# Shaping a minibinder against a GP-PDE domain

Our starting design was a 70-residue minibinder that laid two helices against a GP-PDE domain-containing protein from Eubacteriales. Every complex here was a computer model, and every binding outcome a prediction drawn from such models.

Target: MRIWAHRGCSLRFPENTLTAFEAASKIEGLAGIELDVQFTSDKEIVVCHDEKVDRTTDGIGKIQSFSLKELKKLKIAMPDNSFTSIPTIREVLDLLESRLREGLLLNIELKTNIIRYQGLEQKLLAEIERRGLNESIVYSSFWSDSVKLVKEINPAAKTGMLAGILSECMRWAERNNADALHPHISGLDLSPDVLAGKVVRVWNSEPLFPEKPWKQPLELARLSALGVTDVFTNEPERYLQHG

Starting design: SREERRRLRRRFEREMDDFTREFRRHYGGRGDDDDDDDDDDDDDDRRRASDEQFEGFLRFARRQFEQALE

Folding the sequences together gives this model.
């Protein structure tokens, strides 16, 4: 079973922050880190799960309504009473570059299924290509056309098809040549026999209440028996030896 | 409590409505200025993949919400 840090070490630190990612990068045996990207009004790629800043910052409004400069003024509260800000994808890539070149993977979710961020896929792939990090990245989306577009831009790109239900993941992945299936842990509606040889990465967050994380321990042996190969978790530290 | 469940349900329905409005703003405008002699007959009679995926997402979200209330 491969373990991924969902939005970084997001149980210990604020989700989708450089601190959460840095903590994750130090875990021995971690397969990768997962994060979410969106566009600002001035088309900068920033890392944030929600379409609005309200839950994770001291601000109010949609990511797409802020310039990067405005967005950087918003404060994310840290456990030590300091503050940080919403990162750019460039800041995350700078932080993780050495680990990504050593085999750590980065799963980048394109938040394109509600708001259409024109040009997001192209700009992201161009940045990854410029850095020579193509082999370290998995691109995922709930929107199959983003998965398709990633493959059109770079046929060698690794992609994951997100959906709540595994059979829906498979249907859209087959239509769009996605490399992996990313179902919710509660949506495992196919037998392991059907999944032979496939990469199946499960997530367990609440779809509309992201502040209510899955708190029960993952039963990794049972998930593996169901054909699951990878898990996204807010507490990767629970399942891996610390360095 | 019953009152907490009612509050959560109202919040859930509000979030579902907000997502639907935002989705329609970004994906519901097909055929405004995109309709320039495209002979793709499948688009005229079929739902777009984005509509199917969005509706699937909402059905899944509702299912998860109802299970969490129990």
């Amino acid at each position: 079973m491969r373990i991924w840090a969902h939005r970084g070490c997001s149980l210990r630190f604020p989700e989708n922050t450089l601190t959460a990612f840095e903590a994750a990068s130090k875990i021995e045996g971690l397969a990768g880190i997962e994060l979410d990207v969106q566009f600002t009004s001035d088309k900068e790629i920033v890392v944030c799960h929600d379409e609005k800043v309200d839950r994770t910052t001291d601000g109010i409004g949609k990511i797409q309504s802020f310039s990067l400069k405005e967005l950087k003024k918003l404060k994310i509260a840290m456990p030590d009473n300091s503050f940080t800000s919403i990162p750019t994808i460039r800041e995350v890539l700078d932080l993780l570059e050495s680990r990504l070149r050593e085999g750590l993977l980065l799963n980048i979710e394109l938040k394109t299924n509600i708001i259409r961020y024109q040009g997001l896929e192209q700009k992201l792939l161009a940045e990854i290509e410029r850095r020579g990090l193509n082999e370290s990245i998995v691109y995922s989306s709930f929107w199959s056309d983003s998965v398709k577009l990633v493959k059109e831009i770079n046929p060698a790109a690794k992609t994951g098809m997100l959906a709540g239900i595994l059979s829906e993941c498979m249907r859209w992945a087959e239509r769009n040549n996605a490399d992996a299936l990313h179902p919710h842990i509660s949506g495992l509606d196919l037998s392991p026999d059907v999944l032979a040889g496939k990469v199946v990465r499960v997530w367990n967050s609440e779809p509309l209440f992201p502040e209510k994380p899955w708190k029960q321990p993952l039963e990794l042996a049972r998930l593996s028996a169901l054909g699951v190969t990878d898990v996204f978790t807010n507490e990767p530290e629970r399942y891996l030896q610390h360095g | 409590s019953r009152e907490e469940r009612r509050r959560l349900r109202r919040r859930f329905e509000r979030e579902m409505d907000d997502f639907t409005r935002e989705f329609r703003r970004h994906y519901g405008g097909r055929g405004d200025d995109d309709d320039d002699d495209d002979d793709d007959d499948d688009d005229d009679d079929r739902r777009r993949a984005s509509d199917e995926q969005f509706e699937g997402f909402l059905r899944f979200a509702r299912r998860q919400f109802e299970q969490a209330l129990e």

The binder's first helix ran from the target's Leu208 and Phe209 to its loop at Thr112 to Arg116. The second reached the target's Phe142, Ser144 and Trp172 at one end and Pro207 at the other. Each mutant was compared with the working design, the best so far, beginning with this one.

## 1. F12L+Y27R+A61W

Let's talk about F12L+Y27R+A61W. It was predicted to hurt binding. The binder's Tyr27 had hydrogen-bonded to the target's Thr112 backbone and rested against Ile114, Arg116 and Trp143; arginine kept none of this. Leu12 let go of the target's Leu208 and Phe209, and Trp61 reached only Pro207. Losses along the first helix probably mattered, though no single mutation could be blamed.

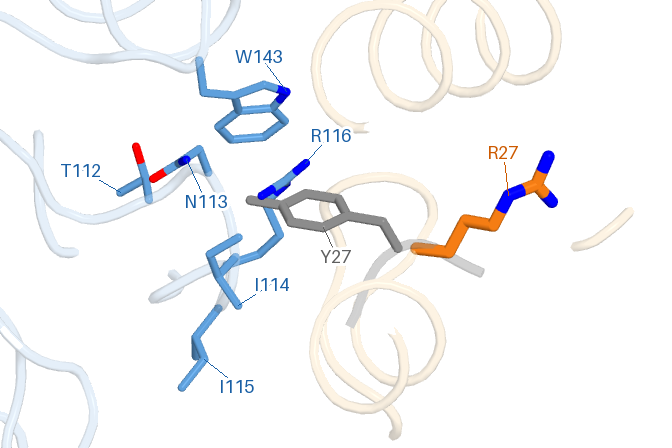
Y27R beside the target's Thr112, Arg116 and Trp143, with the old side chain gray, the new one orange and target residues blue. Dashes in these pictures mark polar contacts in a single prediction; some don't hold up in repeat predictions, and the text doesn't count them.

## 2. D18N

Carrying D18N, the binder was about level with the working design in predicted binding. Aspartate and asparagine both merely grazed the target's Lys52, so the charge apparently contributed little. We kept the starting design.

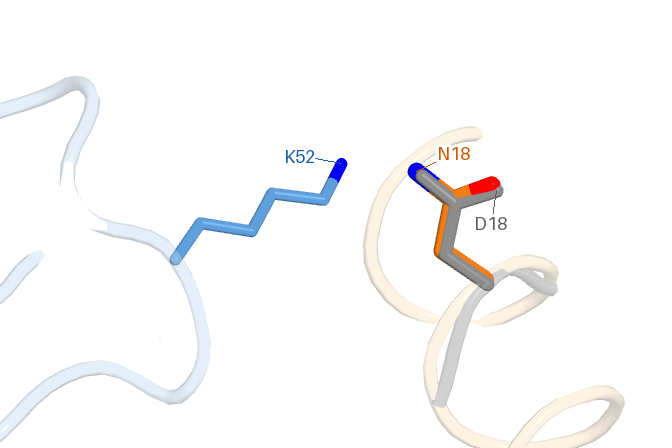
D18N near the target's Lys52.

## 3. L8K+F57I+F65A

When introduced into this binder, L8K+F57I+F65A impaired predicted binding. Ile57 sat against the target's Asn113 and Phe142 instead of Leu208, Ala65 met Leu208 instead of Phe209, and Lys8 gave up a faint contact. The binder's Phe12 also left the target's Phe209. Removing two aromatic rings plausibly left this hydrophobic surface less well covered.

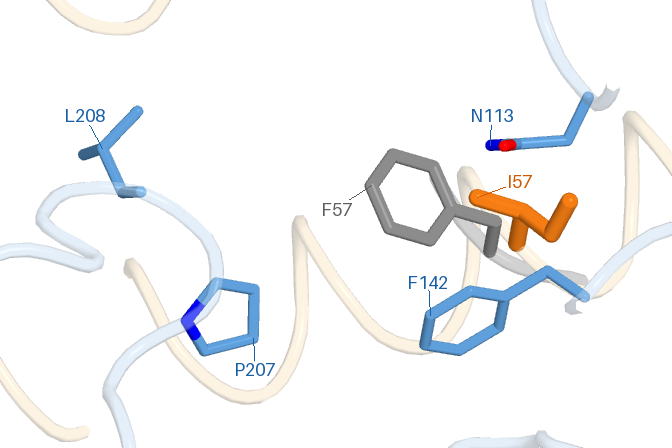
F57I with the target's Asn113, Phe142, Pro207 and Leu208.

## 4. F12L

Now take F12L alone. It hardly changed predicted binding, and was not kept. Leucine only brushed the target's Leu208 and Phe209, where phenylalanine had sat firmly. That ring seemed dispensable, which suggested that the first mutant's setback involved its other mutations.

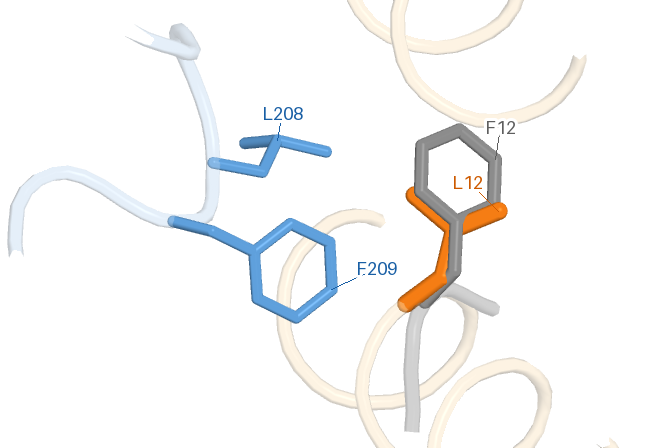
F12L beside the target's Leu208 and Phe209.

## 5. E52R+R63G+Q64F

With E52R+R63G+Q64F, the binder fell behind the working design in modelled binding. Its Glu52 had formed a salt bridge with the target's Arg171; arginine instead put a positive charge near Arg175. Phe64 lay against the target's His184, Glu206 and Pro207 but could not replace glutamine's hydrogen bond to Ser186. Gly63 shed only marginal contacts, though glycine can loosen a helix. Any of these could have contributed.

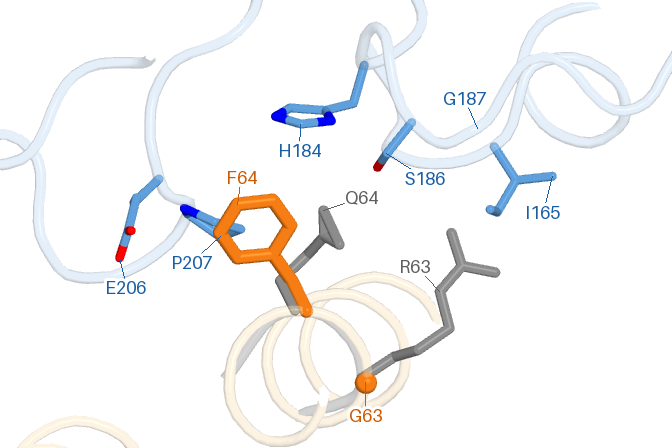
Q64F and R63G near the target's His184, Ser186, Glu206 and Pro207.

## 6. R11H+F57W+A61W

Introducing R11H+F57W+A61W improved predicted binding. Trp57 left the target's Leu208 for Ile114 and Phe142, while Trp61 spread across Trp203, Ser205, Glu206 and Pro207. The broad rings probably buried enough surface to outweigh losing Arg11's salt bridge to the target's Glu211. Trp61 had reached less in the first mutant, so its fit seemed to depend on its neighbors. All three mutations entered the working design.

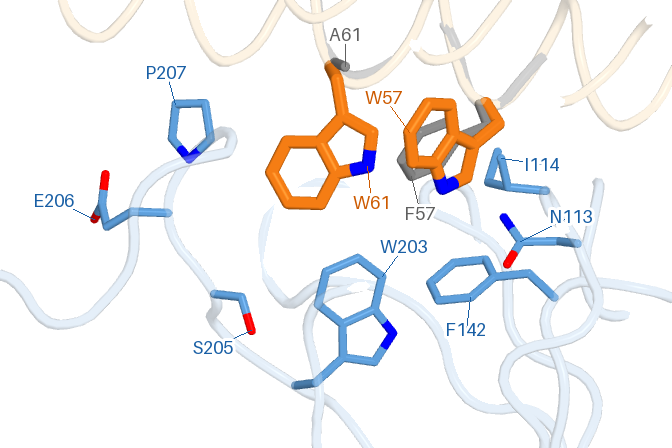
A61W and F57W with the target's Ile114, Phe142, Trp203 and Pro207.

## 7. Y27H+D45S+A49L

Consider Y27H+D45S+A49L. It left predicted binding much the same, and was set aside. Unlike the earlier arginine, His27 preserved the hydrogen bond to the target's Thr112 backbone and the contacts with Arg116 and Trp143, though not Ile114. A polar aromatic ring apparently sufficed. Leu49 stayed on the target's Trp172 and added Arg175, which Asp45 had skimmed and Ser45 missed.

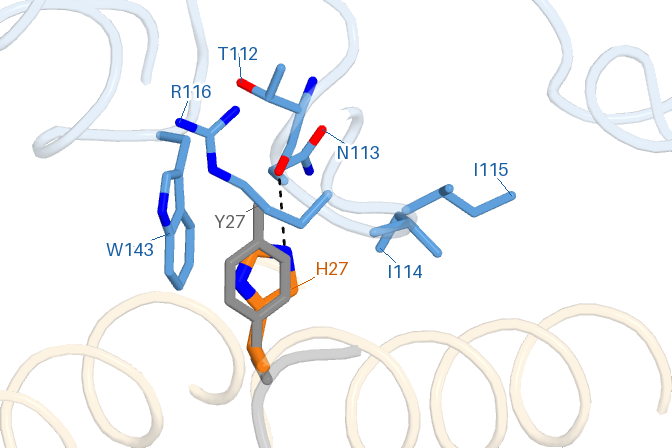
Y27H beside the target's Thr112, Ile114, Arg116 and Trp143.

## 8. M16F+R25Q+R46E

Bearing M16F+R25Q+R46E, the binder roughly matched the working design in computed binding. Neither side chain at position 16 engaged the target, and the two arginines had only skimmed its Gln64 and Asp145. These positions seemed peripheral, and the mutations were dropped.

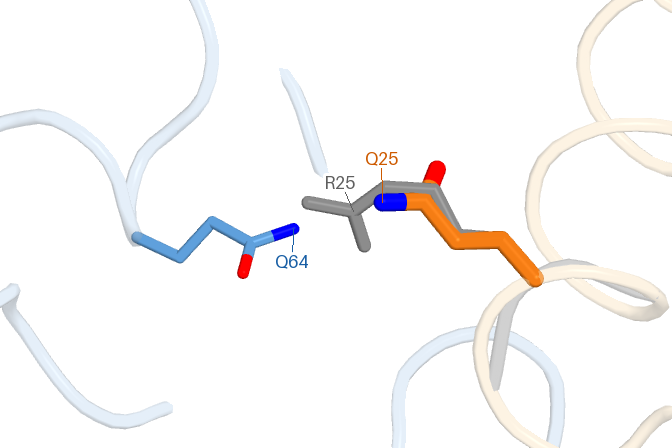
R25Q near the target's Gln64.

## 9. F60M

Placed in this binder, F60M weakened predicted binding. Phenylalanine had nestled among the target's Gly164, Ile165, His184 and Trp203. Methionine kept Gly164 and Trp203 and found Phe142, but lost Ile165 and His184. Since this mutation came alone, the cost belonged to position 60, where a flat, rigid ring likely fitted better than a flexible chain.

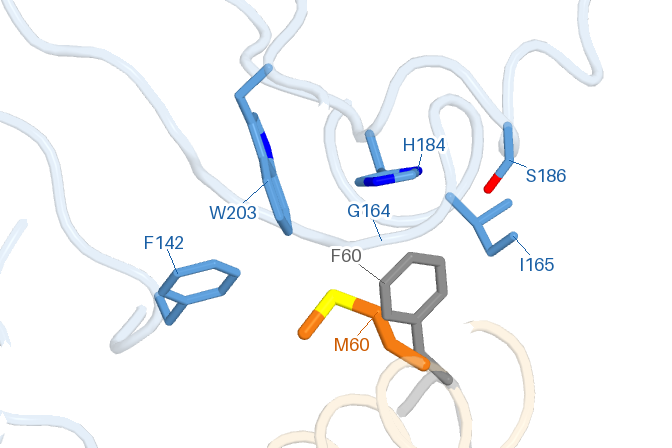
F60M among the target's Phe142, Gly164, Ile165, His184 and Trp203.

## 10. E15F+E22M+E52F

Let's turn to E15F+E22M+E52F. It was predicted to hurt binding badly. The model could not place this mutant reliably, so we had no new contacts to read. Glu15 had leaned on the target's Leu208, Glu22 had paired with its Lys62 and hydrogen-bonded to its Gln64, and Glu52 had paired with its Arg171. Hydrophobic replacements cannot form those salt bridges, which was one possible explanation.

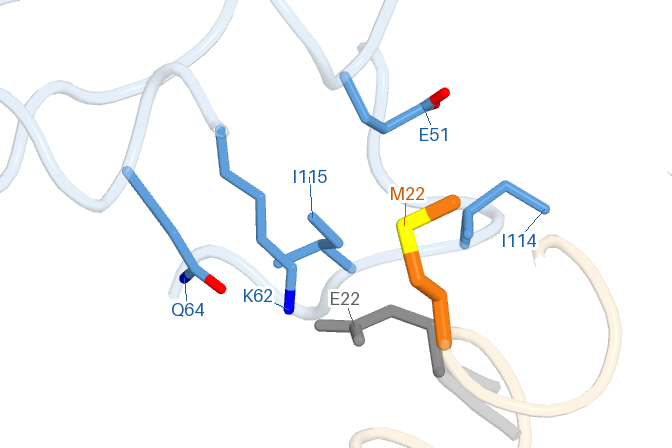
E22M with the target's Lys62, Gln64, Ile114 and Ile115.

## 11. F12W+F60L+R63Y

Carrying F12W+F60L+R63Y, the binder was predicted to bind less well than the working design. Trp12 retained the target's Leu208, and position 63 stayed marginal. Leu60 held the target's Gly164, His184 and Trp203 but, like methionine, missed Ile165. That again pointed toward the ring at 60, although the binder's Glu22 also slipped off the target's Ile114 and Ile115.

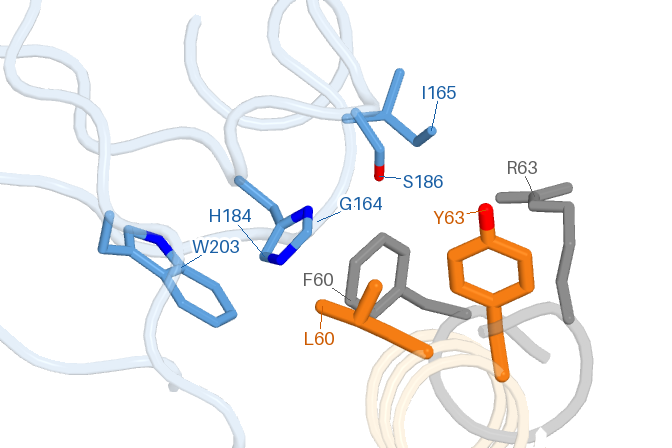
F60L and R63Y near the target's Gly164, Ile165, His184, Ser186 and Trp203.

## 12. Q53N

When introduced, Q53N strengthened predicted binding. Glutamine had hydrogen-bonded to both backbone and side chain of the target's Ser144. Asparagine, one carbon shorter, bonded to the backbones of Phe142 and Ser144 while staying against Trp143 and Trp172. The binder's Glu52 also gained a salt bridge to the target's Arg175. The shorter amide may have seated this helix more snugly, and Q53N joined the working design.

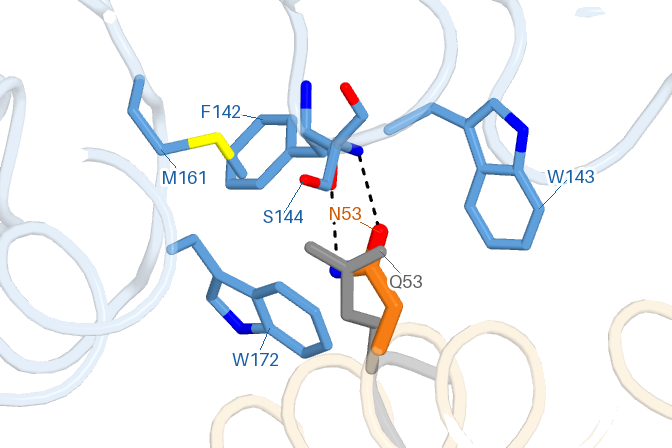
Q53N with the target's Phe142, Trp143, Ser144 and Trp172.

## 13. R46Q+S50A+W57L

Next came R46Q+S50A+W57L. It sharply reduced predicted binding. Gln46 lost only a faint contact with the target's Asp145, and Ala50 stayed on Trp143. Leu57 kept the target's Phe142 but traded Ile114 for Asn113, and the binder's Trp61 came away from the target's Trp203, Ser205 and Glu206. The large ring at 57 may therefore have supported Trp61 as well.

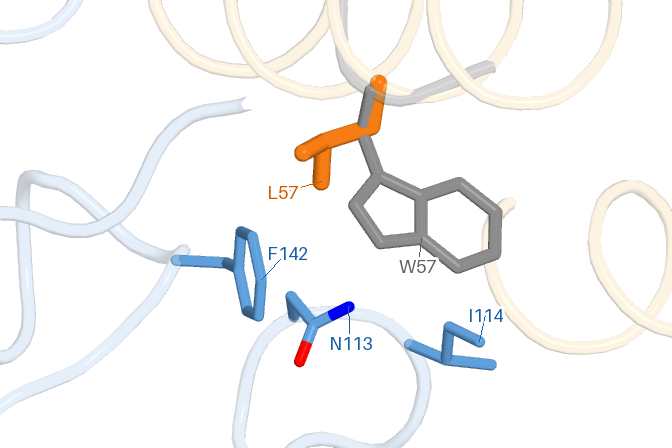
W57L beside the target's Asn113, Ile114 and Phe142.

## 14. H26S+D42E+D45R

With H26S+D42E+D45R, the binder was essentially unchanged from the working design in predicted binding, so we moved on without them. Ser26 kept histidine's contacts with the target's Ile115 and Arg116, including the backbone hydrogen bond, and added one to the Ile114 backbone. A small polar residue seemed adequate there. Positions 42 and 45 stayed clear of the target.

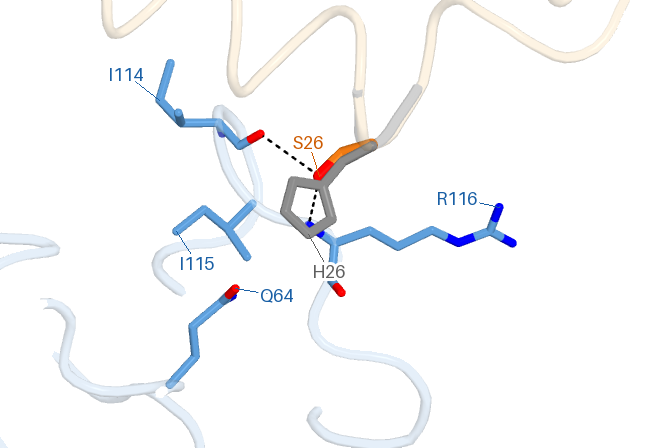
H26S beside the target's Ile114, Ile115 and Arg116.

## 15. S50A+W57L+A68S

Put into this binder, S50A+W57L+A68S greatly impaired predicted binding. Ala50 still met the target's Trp143, and position 68 remained at the fringe. Leu57 touched only the target's Phe142, and the binder's Trp61 again lost the target's Trp203. The contacts implicated W57L, but it was never tested without S50A, so that remained an inference.

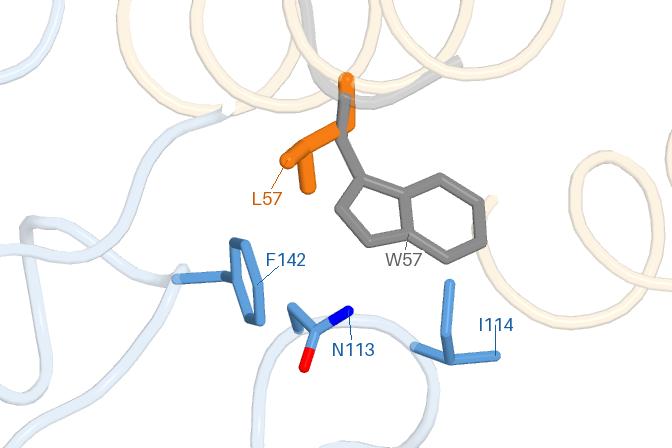
W57L with the target's Asn113, Ile114 and Phe142.

## The resulting design

The best design carried R11H+Q53N+F57W+A61W. It was predicted to bind far better than the start, with a confidently modelled interface.

Final design: SREERRRLRRHFEREMDDFTREFRRHYGGRGDDDDDDDDDDDDDDRRRASDENFEGWLRFWRRQFEQALE

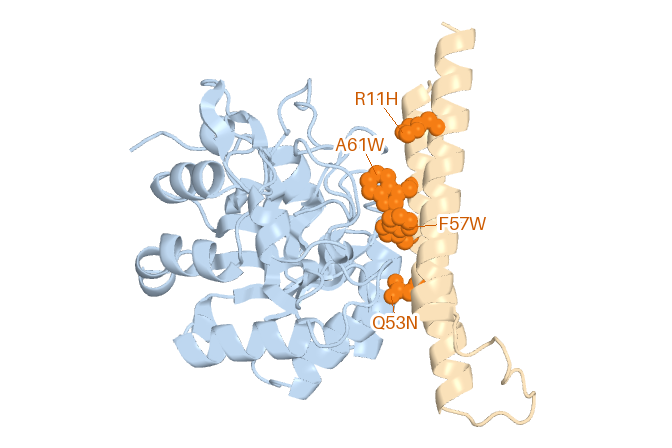
The whole final complex, with the target pale blue, the binder pale orange and side chains that differ from the start as orange spheres.

## What this target wants

The predictions favored an aromatic cluster on the binder's second helix: Trp57 against the target's Ile114 and Phe142, Phe60 among Gly164, Ile165, His184 and Trp203, and Trp61 across Trp203 and Ser205 to Pro207. They also favored a short amide at binder position 53, bonding to the target's Phe142 and Ser144 backbones.

Less directly, they supported keeping the binder's Glu22 opposite the target's Lys62, Glu52 opposite Arg171 and Arg175, and a hydrogen-bonding ring at 27 beside Thr112. Binder positions 12, 18, 26, 42 and 45 tolerated change. What the models discouraged was swapping the rings at 57 or 60 for aliphatic chains and, on the evidence of combined mutations, placing arginine at 27 or 52 or stripping away the paired glutamates.